Engineer: What surface does the binder cover on this target, an Hpt domain from Eubacteriales?

Analyst: A mostly helical patch of leucine, isoleucine and aromatic side chains, bordered by lysines and other polar residues.

Engineer: The target sequence is: MTLEQFYDTIGGDYKKTISRLSSEALVKKFVLKYADDRTCLELADAIESQDWSAAFRAAHTLKGIALNLGFDSLYTVSSELTEVLRGGRPLTDMSLWTAVDAGNANIVRAIGEIDA

The starting design, a 93-residue minibinder, is: MPEEERERREREEREFFREAYEYTEELMEESDDVDIAEVLEFFGKARRLFEEFREAARRGDEEDADEVEARFRRELRRLFRRYLRRRRRRRSQ

Modelled complex:
């Protein structure tokens, strides 16, 4: 699929992201590199370890990546997760984490389908 | 003449960011330990500096425009310090 089709597939904003980073080539390089980014793995590890301060930091980082790369659906759920974790508060409803995990998995899968 | 202004802005933007794009592309190809959150944050700050640069240049304040560009280059060097050092070693070999 094209980079534009990728953004449509993951619920993102292609045109806004190109405008933000000024280069489609650069956006594509960041998108491809996202598949190797460890932030979501760190978030999973922090939640499993009940390290809520680390979970907040990872969720906040993931929110920032999603914002800048135009992953709007992931941004929405990671932003909600960030707010419930703010101040190192324990996560009591795993549905937000399940949504973030699924959103990340969908993005990583779709990256594998982008034309070379 | 909005079309000509848009094209001029795009040209200026490409030139202002040229080294940052070049270094980022090389970094993404050569390194496994790239912190994409940090690089993305840099580009957010750099875009604000580009707007300041254009504003200073438009009003003819060459000293302010030079200072804004110097701030941009300091941010670029700060972010890519370890990568810039590795790149220079490889070019020397």
């Amino acid at each position: 699929m094209t980079l534009e089709q990728f953004y449509d597939t993951i619920g993102g904003d292609y045109k806004k992201t190109i405008s933000r980073l000024s280069s489609e080539a650069l956006v594509k390089k960041f998108v491809l590199k996202y598949a190797d980014d460890r932030t979501c793995l760190e978030l999973a590890d922090a939640i499993e370890s009940q390290d809520w301060s680390a979970a907040f930091r990872a969720a906040h980082t993931l929110k920032g990546i999603a914002l800048n790369l135009g992953f709007d659906s992931l941004y929405t759920v990671s932003s909600e997760l960030t707010e419930v974790l703010r101040g190192g508060r324990p996560l009591t409803d795993m549905s937000l984490w399940t949504a973030v995990d699924a959103g990340n998995a969908n993005i990583v899968r779709a990256i594998g389908e982008i034309d070379a | 003449m909005p079309e000509e202004e848009r094209e001029r802005r795009e040209r200026e933007e490409r030139e202002f960011f040229r080294e940052a794009y070049e270094y980022t592309e090389e970094l993404m190809e050569e390194s496994d330990d790239v912190d994409i959150a940090e690089v993305l944050e840099f580009f957010g700050k750099a875009r604000r500096l580009f707007e300041e640069f254009r504003e200073a240049a438009r009003r003819g304040d060459e000293e302010d425009a030079d200072e804004v560009e110097a701030r941009f280059r300091r941010e670029l060097r700060r972010l890519f310090r370890r990568y810039l050092r590795r790149r220079r070693r490889r070019r020397s070999q």

Analyst: All structures and outcomes here are computed, and only experiments could confirm them.

Engineer: The first step is Asp35Ser, in the loop between the binder's first two helices, where aspartate has no steady target contact.

Analyst: Predicted binding is improved, and this becomes the working design. Serine only grazes target Lys33 and Asp37, while binder Glu25 gains a salt bridge to target Lys29. Removing a negative charge near Asp37 may ease repulsion.

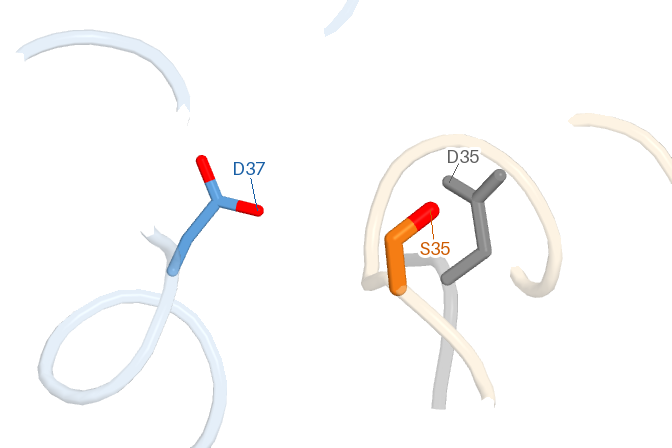
Asp35Ser beside target Asp37, with the old side chain gray, the new one orange and target residues blue. Each close-up shows one of several predicted models, with close polar atoms joined by dashes; some don't hold up in repeat predictions, and the text doesn't count them.

Engineer: What about Thr24Leu with Met28Trp, in the first helix? Both original residues touch target Phe30, and the methionine also meets Lys29 and Lys33.

Analyst: The modelled interaction gets weaker. Leu24 finds no steady partner, and Trp28 loses target Lys33. The larger side chains may fit poorly, though their effects can't be separated.

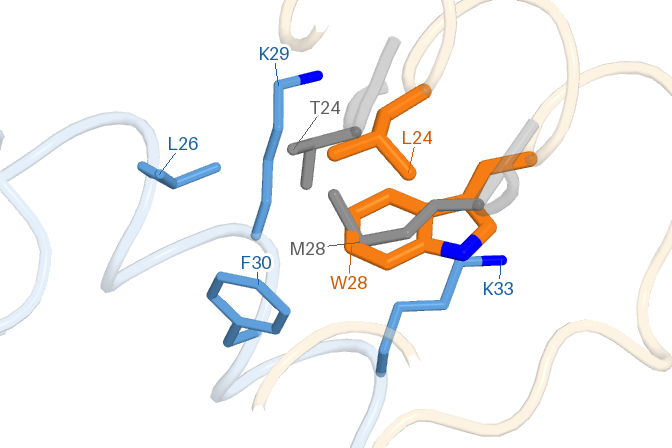
Met28Trp and Thr24Leu with target Leu26, Lys29, Phe30 and Lys33.

Engineer: Next come Tyr21Leu, Ile36Val, Phe43Ile and Arg47Lys. On the target, the tyrosine and arginine hydrogen-bond to Ser22, the isoleucine contacts Phe30, Lys33, Tyr34, Asp37 and Ile65, and the phenylalanine covers Leu21 and Leu26.

Analyst: This variant is far less likely to bind, by the model. The Ser22 bonds disappear, Val36 loses target Phe30 and Tyr34, and Ile43 shifts to Phe30. Shorter reach at several positions probably adds up.

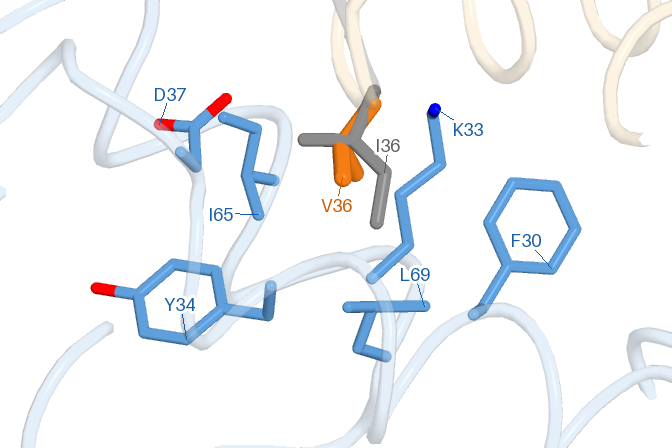
Ile36Val with target Phe30, Lys33, Tyr34, Asp37 and Ile65.

Engineer: And Phe17Tyr, Tyr21Met, Thr24Gly and Ile36Ala? Binder Phe17 just brushes target Ser22, and the others have the contacts already described.

Analyst: Predicted binding is greatly reduced, and no reliable bound structure emerges. Glycine and alanine remove packing material, and glycine can destabilize a helix, but no single cause is isolated.

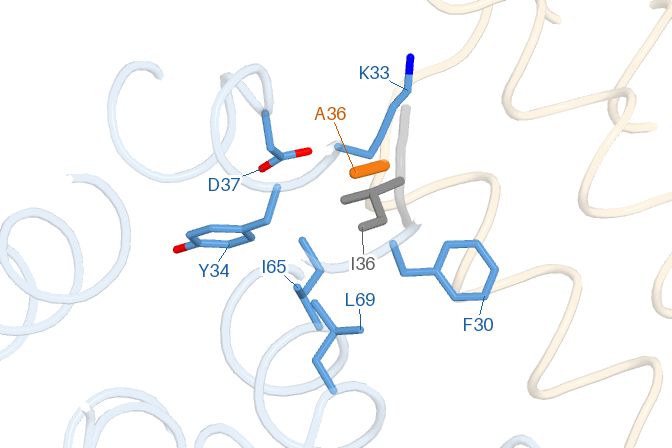
Ile36Ala with target Phe30, Tyr34 and Ile65.

Engineer: Consider Tyr21His with Ser31His. The tyrosine meets target Ser22 and Leu26, while the loop serine skims Lys33.

Analyst: The model makes this more likely to bind, and both substitutions are kept. His21 preserves the hydrogen bond and Leu26 contact and adds packing against Ser22, while His31 still only skims Lys33. A compact polar ring may suit that edge, but either substitution could contribute.

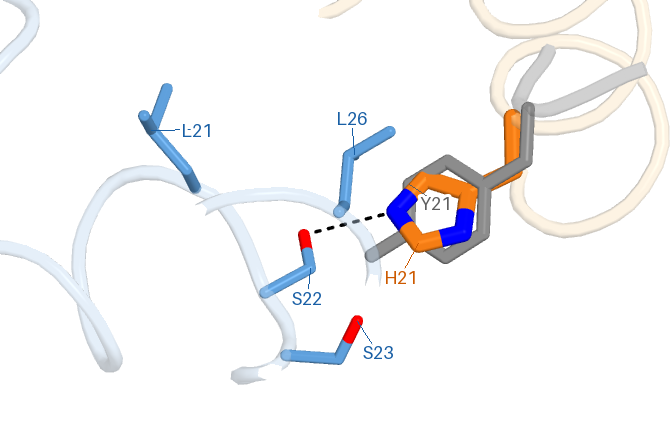
Tyr21His with target Leu21, Ser22, Ser23 and Leu26.

Engineer: What does Phe43Arg do alone? That ring, on the second helix, lies against target Leu21 and Leu26.

Analyst: Predicted binding is reduced. Arginine hydrogen-bonds to target Ser22 and the Arg20 and Leu21 backbone, but loses Leu26. The new bonds apparently don't repay the lost hydrophobic cover.

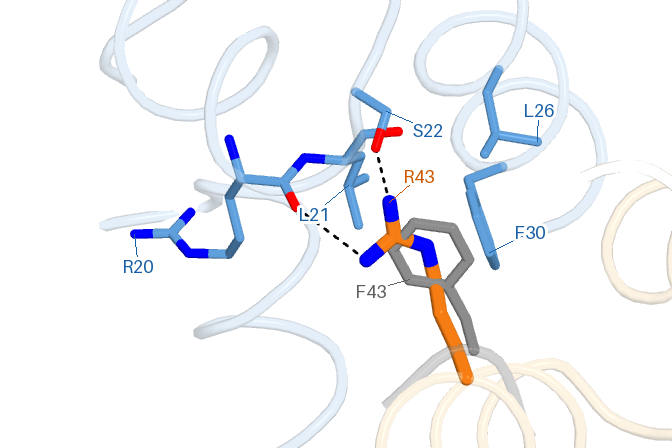
Phe43Arg with target Arg20, Leu21, Ser22 and Leu26.

Engineer: Take Phe17Tyr, Ala37Pro, Phe43Val and Arg47Tyr. In order, the old residues contact target Ser22, Ile65, the same two leucines and the Arg20 backbone.

Analyst: The modelled interaction gets much weaker. Val43 trades the leucines for target Phe30, Tyr47 moves to Leu21, and binder Glu25 loses its salt bridge. Proline keeps the Ile65 contact but might distort the helix, compounding the loss of the ring at 43.

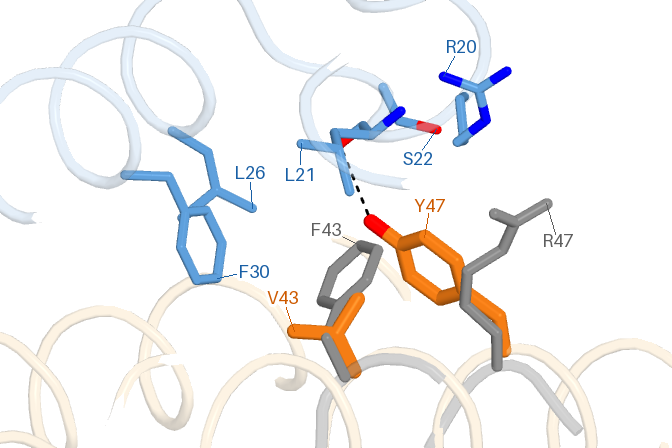
Phe43Val and Arg47Tyr with target Arg20, Leu21, Leu26 and Phe30.

Engineer: How about Met28Leu, Ile36Leu, Phe43Tyr and Asp61Gly? The methionine touches target Lys29, Phe30 and Lys33; the isoleucine Phe30, Lys33, Asp37 and Ile65; the phenylalanine both leucines. The loop aspartate has no steady partner.

Analyst: Predicted binding is improved, so all four enter the working design. Leu28 preserves methionine's contacts, Leu36 rests on target Lys33, Tyr34 and Asp37, and Gly61 stays unengaged. Tyr43 keeps both leucines, adds Phe30 and hydrogen-bonds to the Leu21 backbone. Gaining that bond while retaining the ring is a plausible benefit, though the credit belongs to the set.

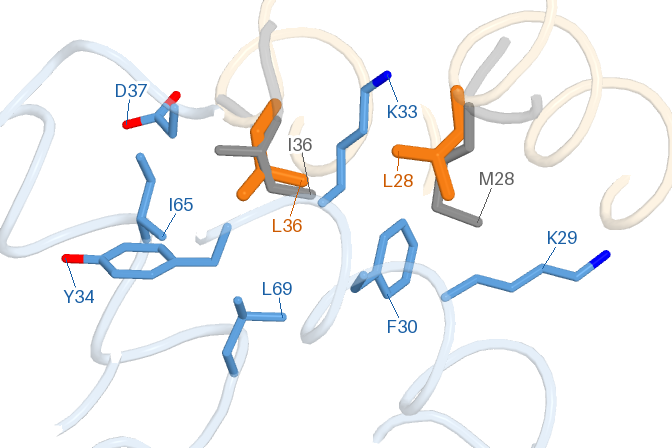
Ile36Leu and Met28Leu with target Lys29, Phe30, Lys33, Tyr34 and Asp37.

Engineer: Then Gly44Asn, at a second-helix position with no lasting target contact?

Analyst: Predicted binding is essentially unchanged, and glycine stays. Asparagine hydrogen-bonds to target Asn68, but that may merely replace bonds to water.

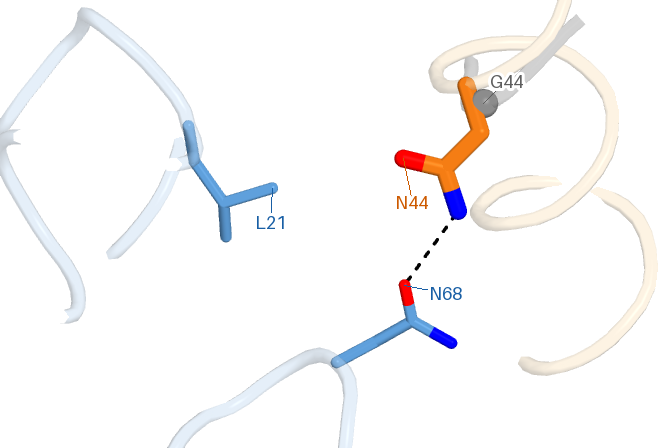
Gly44Asn with target Leu21 and Asn68.

Engineer: Now Phe17Ala, Leu28Phe, Ala37Leu and Leu40Asn. The first three sit against target Ser22, the Lys29–Phe30–Lys33 patch and Ile65, respectively. Binder Leu40 nestles among target Phe30, Ile65, Asn68 and Leu69.

Analyst: Binding becomes far less likely in the model, which cannot place the binder with confidence. Crowding at 28 or 37, or a polar group at 40, could be responsible.

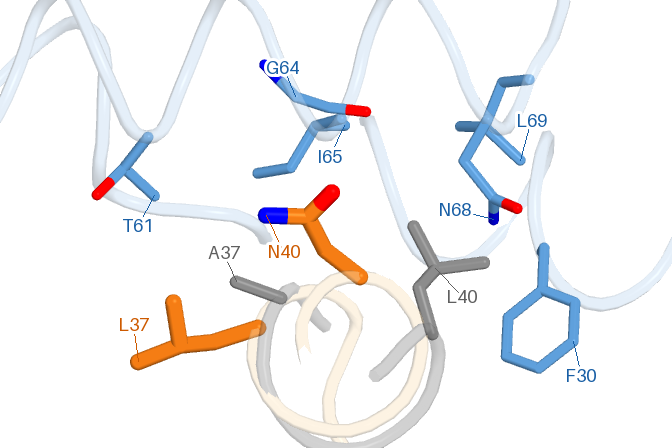
Leu40Asn and Ala37Leu with target Phe30, Ile65, Asn68 and Leu69.

Engineer: What of Phe16Met and Leu79Gln, in the first and third helices? Neither original residue steadily touches the target.

Analyst: The modelled interaction gets weaker. The replacements make no steady contact either, so the interface offers no explanation. The binder's own fold may be affected.

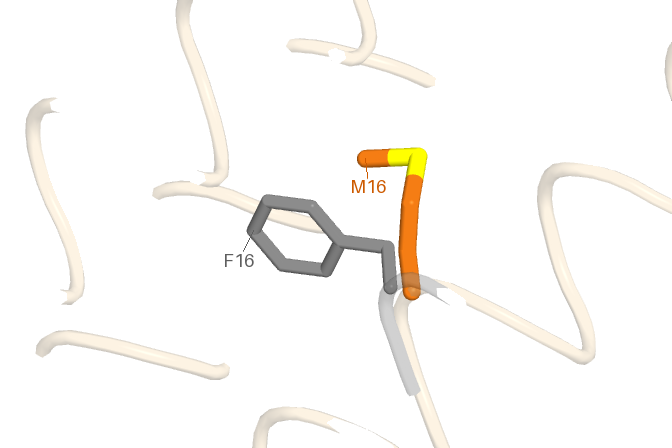
Phe16Met, with no target residue close enough to draw.

Engineer: Suppose the only substitution is Leu40His, amid target Phe30, Ile65, Asn68 and Leu69.

Analyst: Predicted binding is sharply reduced, leaving no trustworthy arrangement of the chains. A rigid, polar ring probably fits badly into this largely hydrophobic site.

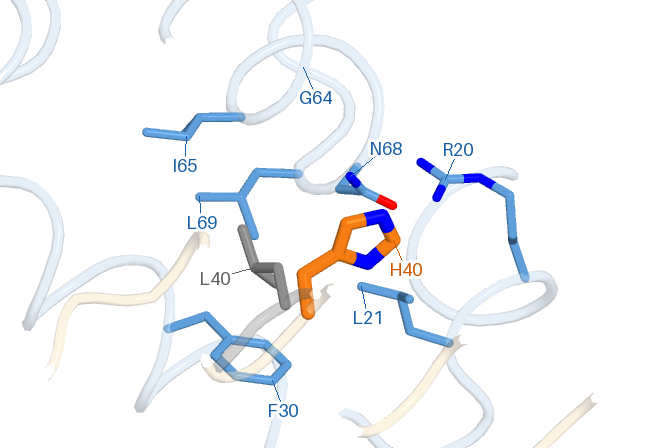
Leu40His, laid onto the working design's pose, with target Phe30, Ile65, Asn68 and Leu69.

Engineer: Another step combines Phe17Ile, Leu28Ala, Leu36Gln and Tyr43Trp. The old residues span target Ser22, the Lys29-to-Asp37 stretch, and Leu21 and Leu26.

Analyst: By the model, binding is much less likely, and the binder's placement is uncertain. Both binder leucines give up hydrophobic packing and the tyrosine hydroxyl goes, so several losses may combine.

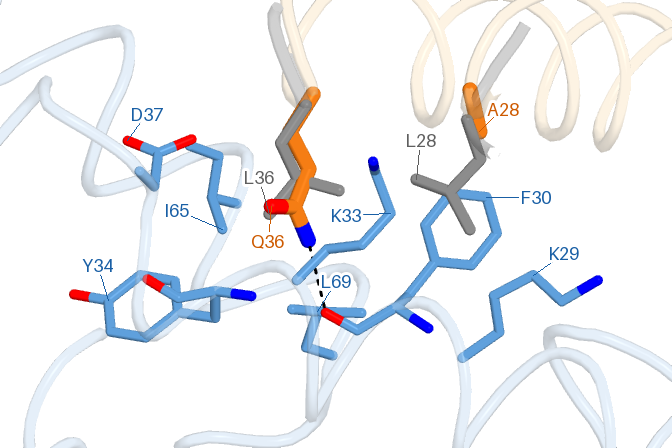
Leu36Gln and Leu28Ala with target Lys29, Phe30, Lys33 and Tyr34.

Engineer: And Thr24Met with Leu28Asn? Threonine touches target Leu26 and Phe30, and leucine touches Lys29, Phe30 and Lys33.

Analyst: The modelled interaction gets far weaker. Met24 keeps threonine's partners, while Asn28 hydrogen-bonds to target Lys33 but loses Lys29 and Phe30. That suggests 28 needs nonpolar packing, although methionine's share is unknown.

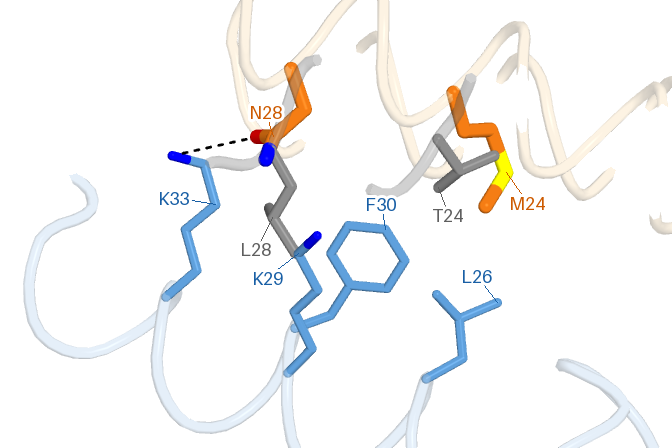
Leu28Asn and Thr24Met with target Leu26, Lys29, Phe30 and Lys33.

Engineer: What happens with Phe17Val, Thr24Ser, Tyr43Ser and Arg47Tyr? Together, the originals cover target Arg20, Leu21, Ser22, Leu26 and Phe30.

Analyst: Predicted binding is reduced. Val17 disengages, Ser24 retains only target Leu26, Ser43 makes glancing contacts, and Tyr47 lies against Arg20 without the hydrogen bond. Binder His21 gains a bond to the target Leu21 backbone, apparently too little to compensate.

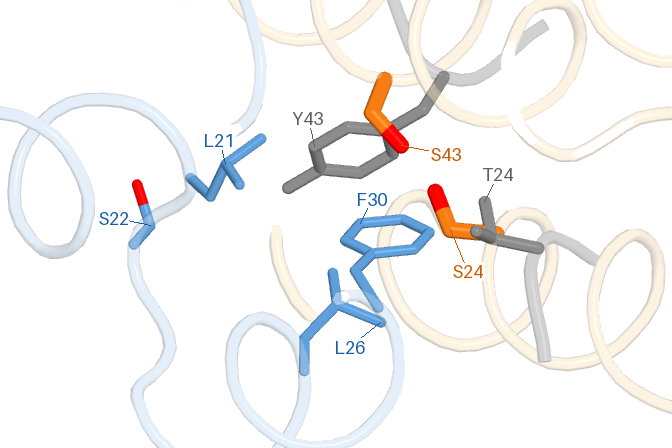
Tyr43Ser and Thr24Ser with target Leu21, Ser22, Leu26 and Phe30.

Engineer: What about Leu40Asn by itself, replacing the leucine against target Phe30, Ile65, Asn68 and Leu69?

Analyst: That alone makes the design far less likely to bind, by the model. Asparagine loses those partners and touches only target Gly64. It is close to leucine in size, so polarity is the likely problem.

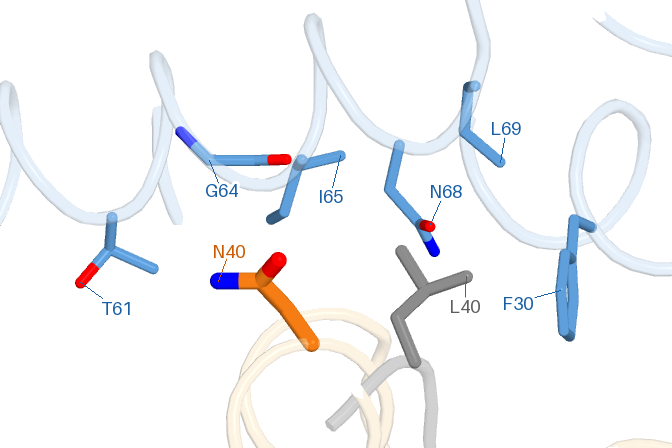
Leu40Asn with target Phe30, Gly64, Ile65, Asn68 and Leu69.

Engineer: Consider Glu25Asp, Leu36Phe, Leu40Tyr and Arg47His. Glutamate forms a salt bridge with target Lys29, the leucines meet the patches around Tyr34 and Ile65, and arginine bonds to the Arg20 backbone.

Analyst: Predicted binding is greatly reduced, with no dependable complex to inspect. Rings may overfill the leucine sites, while shorter polar side chains may miss their partners.

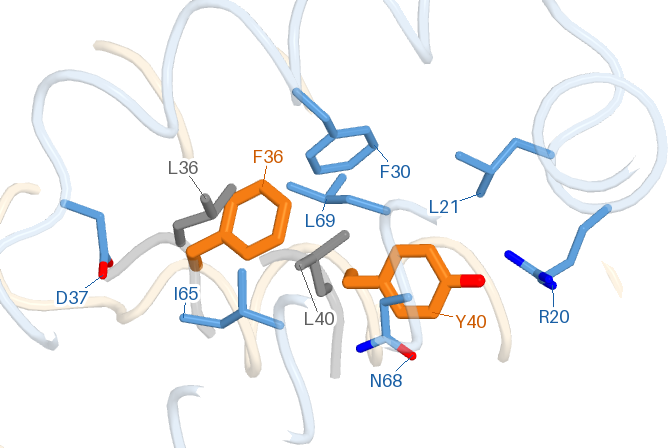
Leu36Phe and Leu40Tyr with target Phe30, Asp37, Ile65 and Leu69.

Engineer: Which design is best overall?

Analyst: The one carrying Tyr21His, Met28Leu, Ser31His, Asp35Ser, Ile36Leu, Phe43Tyr and Asp61Gly. It is far more likely to bind than the start, by the model, and its interface is confidently predicted.

Its sequence is: MPEEERERREREEREFFREAHEYTEELLEEHDDVSLAEVLEFYGKARRLFEEFREAARRGGEEDADEVEARFRRELRRLFRRYLRRRRRRRSQ

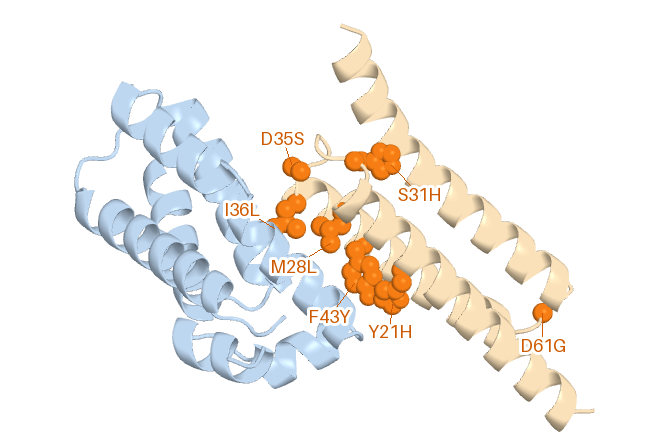
The whole final complex, with the target pale blue, the binder pale orange and side chains that differ from the start as orange spheres.

Engineer: So what does this target want from a binder?

Analyst: The predictions favor hydrophobic packing around target Phe30, with polar contacts at the edges. The clearest preferences are leucine at binder position 40, against target Phe30, Ile65 and Leu69, and an aromatic ring at 43 over target Leu21 and Leu26, where tyrosine also bonds to the backbone.

Evidence from combined substitutions supports medium-sized nonpolar residues at binder 28 and 36, and small ones such as Thr24 and Ala37. At the rim, binder His21 meets target Leu26, Glu25 and Glu29 pair with Lys29, and Arg47 bonds to the Arg20 backbone. A neutral serine is favored over aspartate at binder 35.

The predictions argue against polar side chains at 40, against trading hydrophobic packing for hydrogen bonds, and against assuming that residues outside the interface can change freely.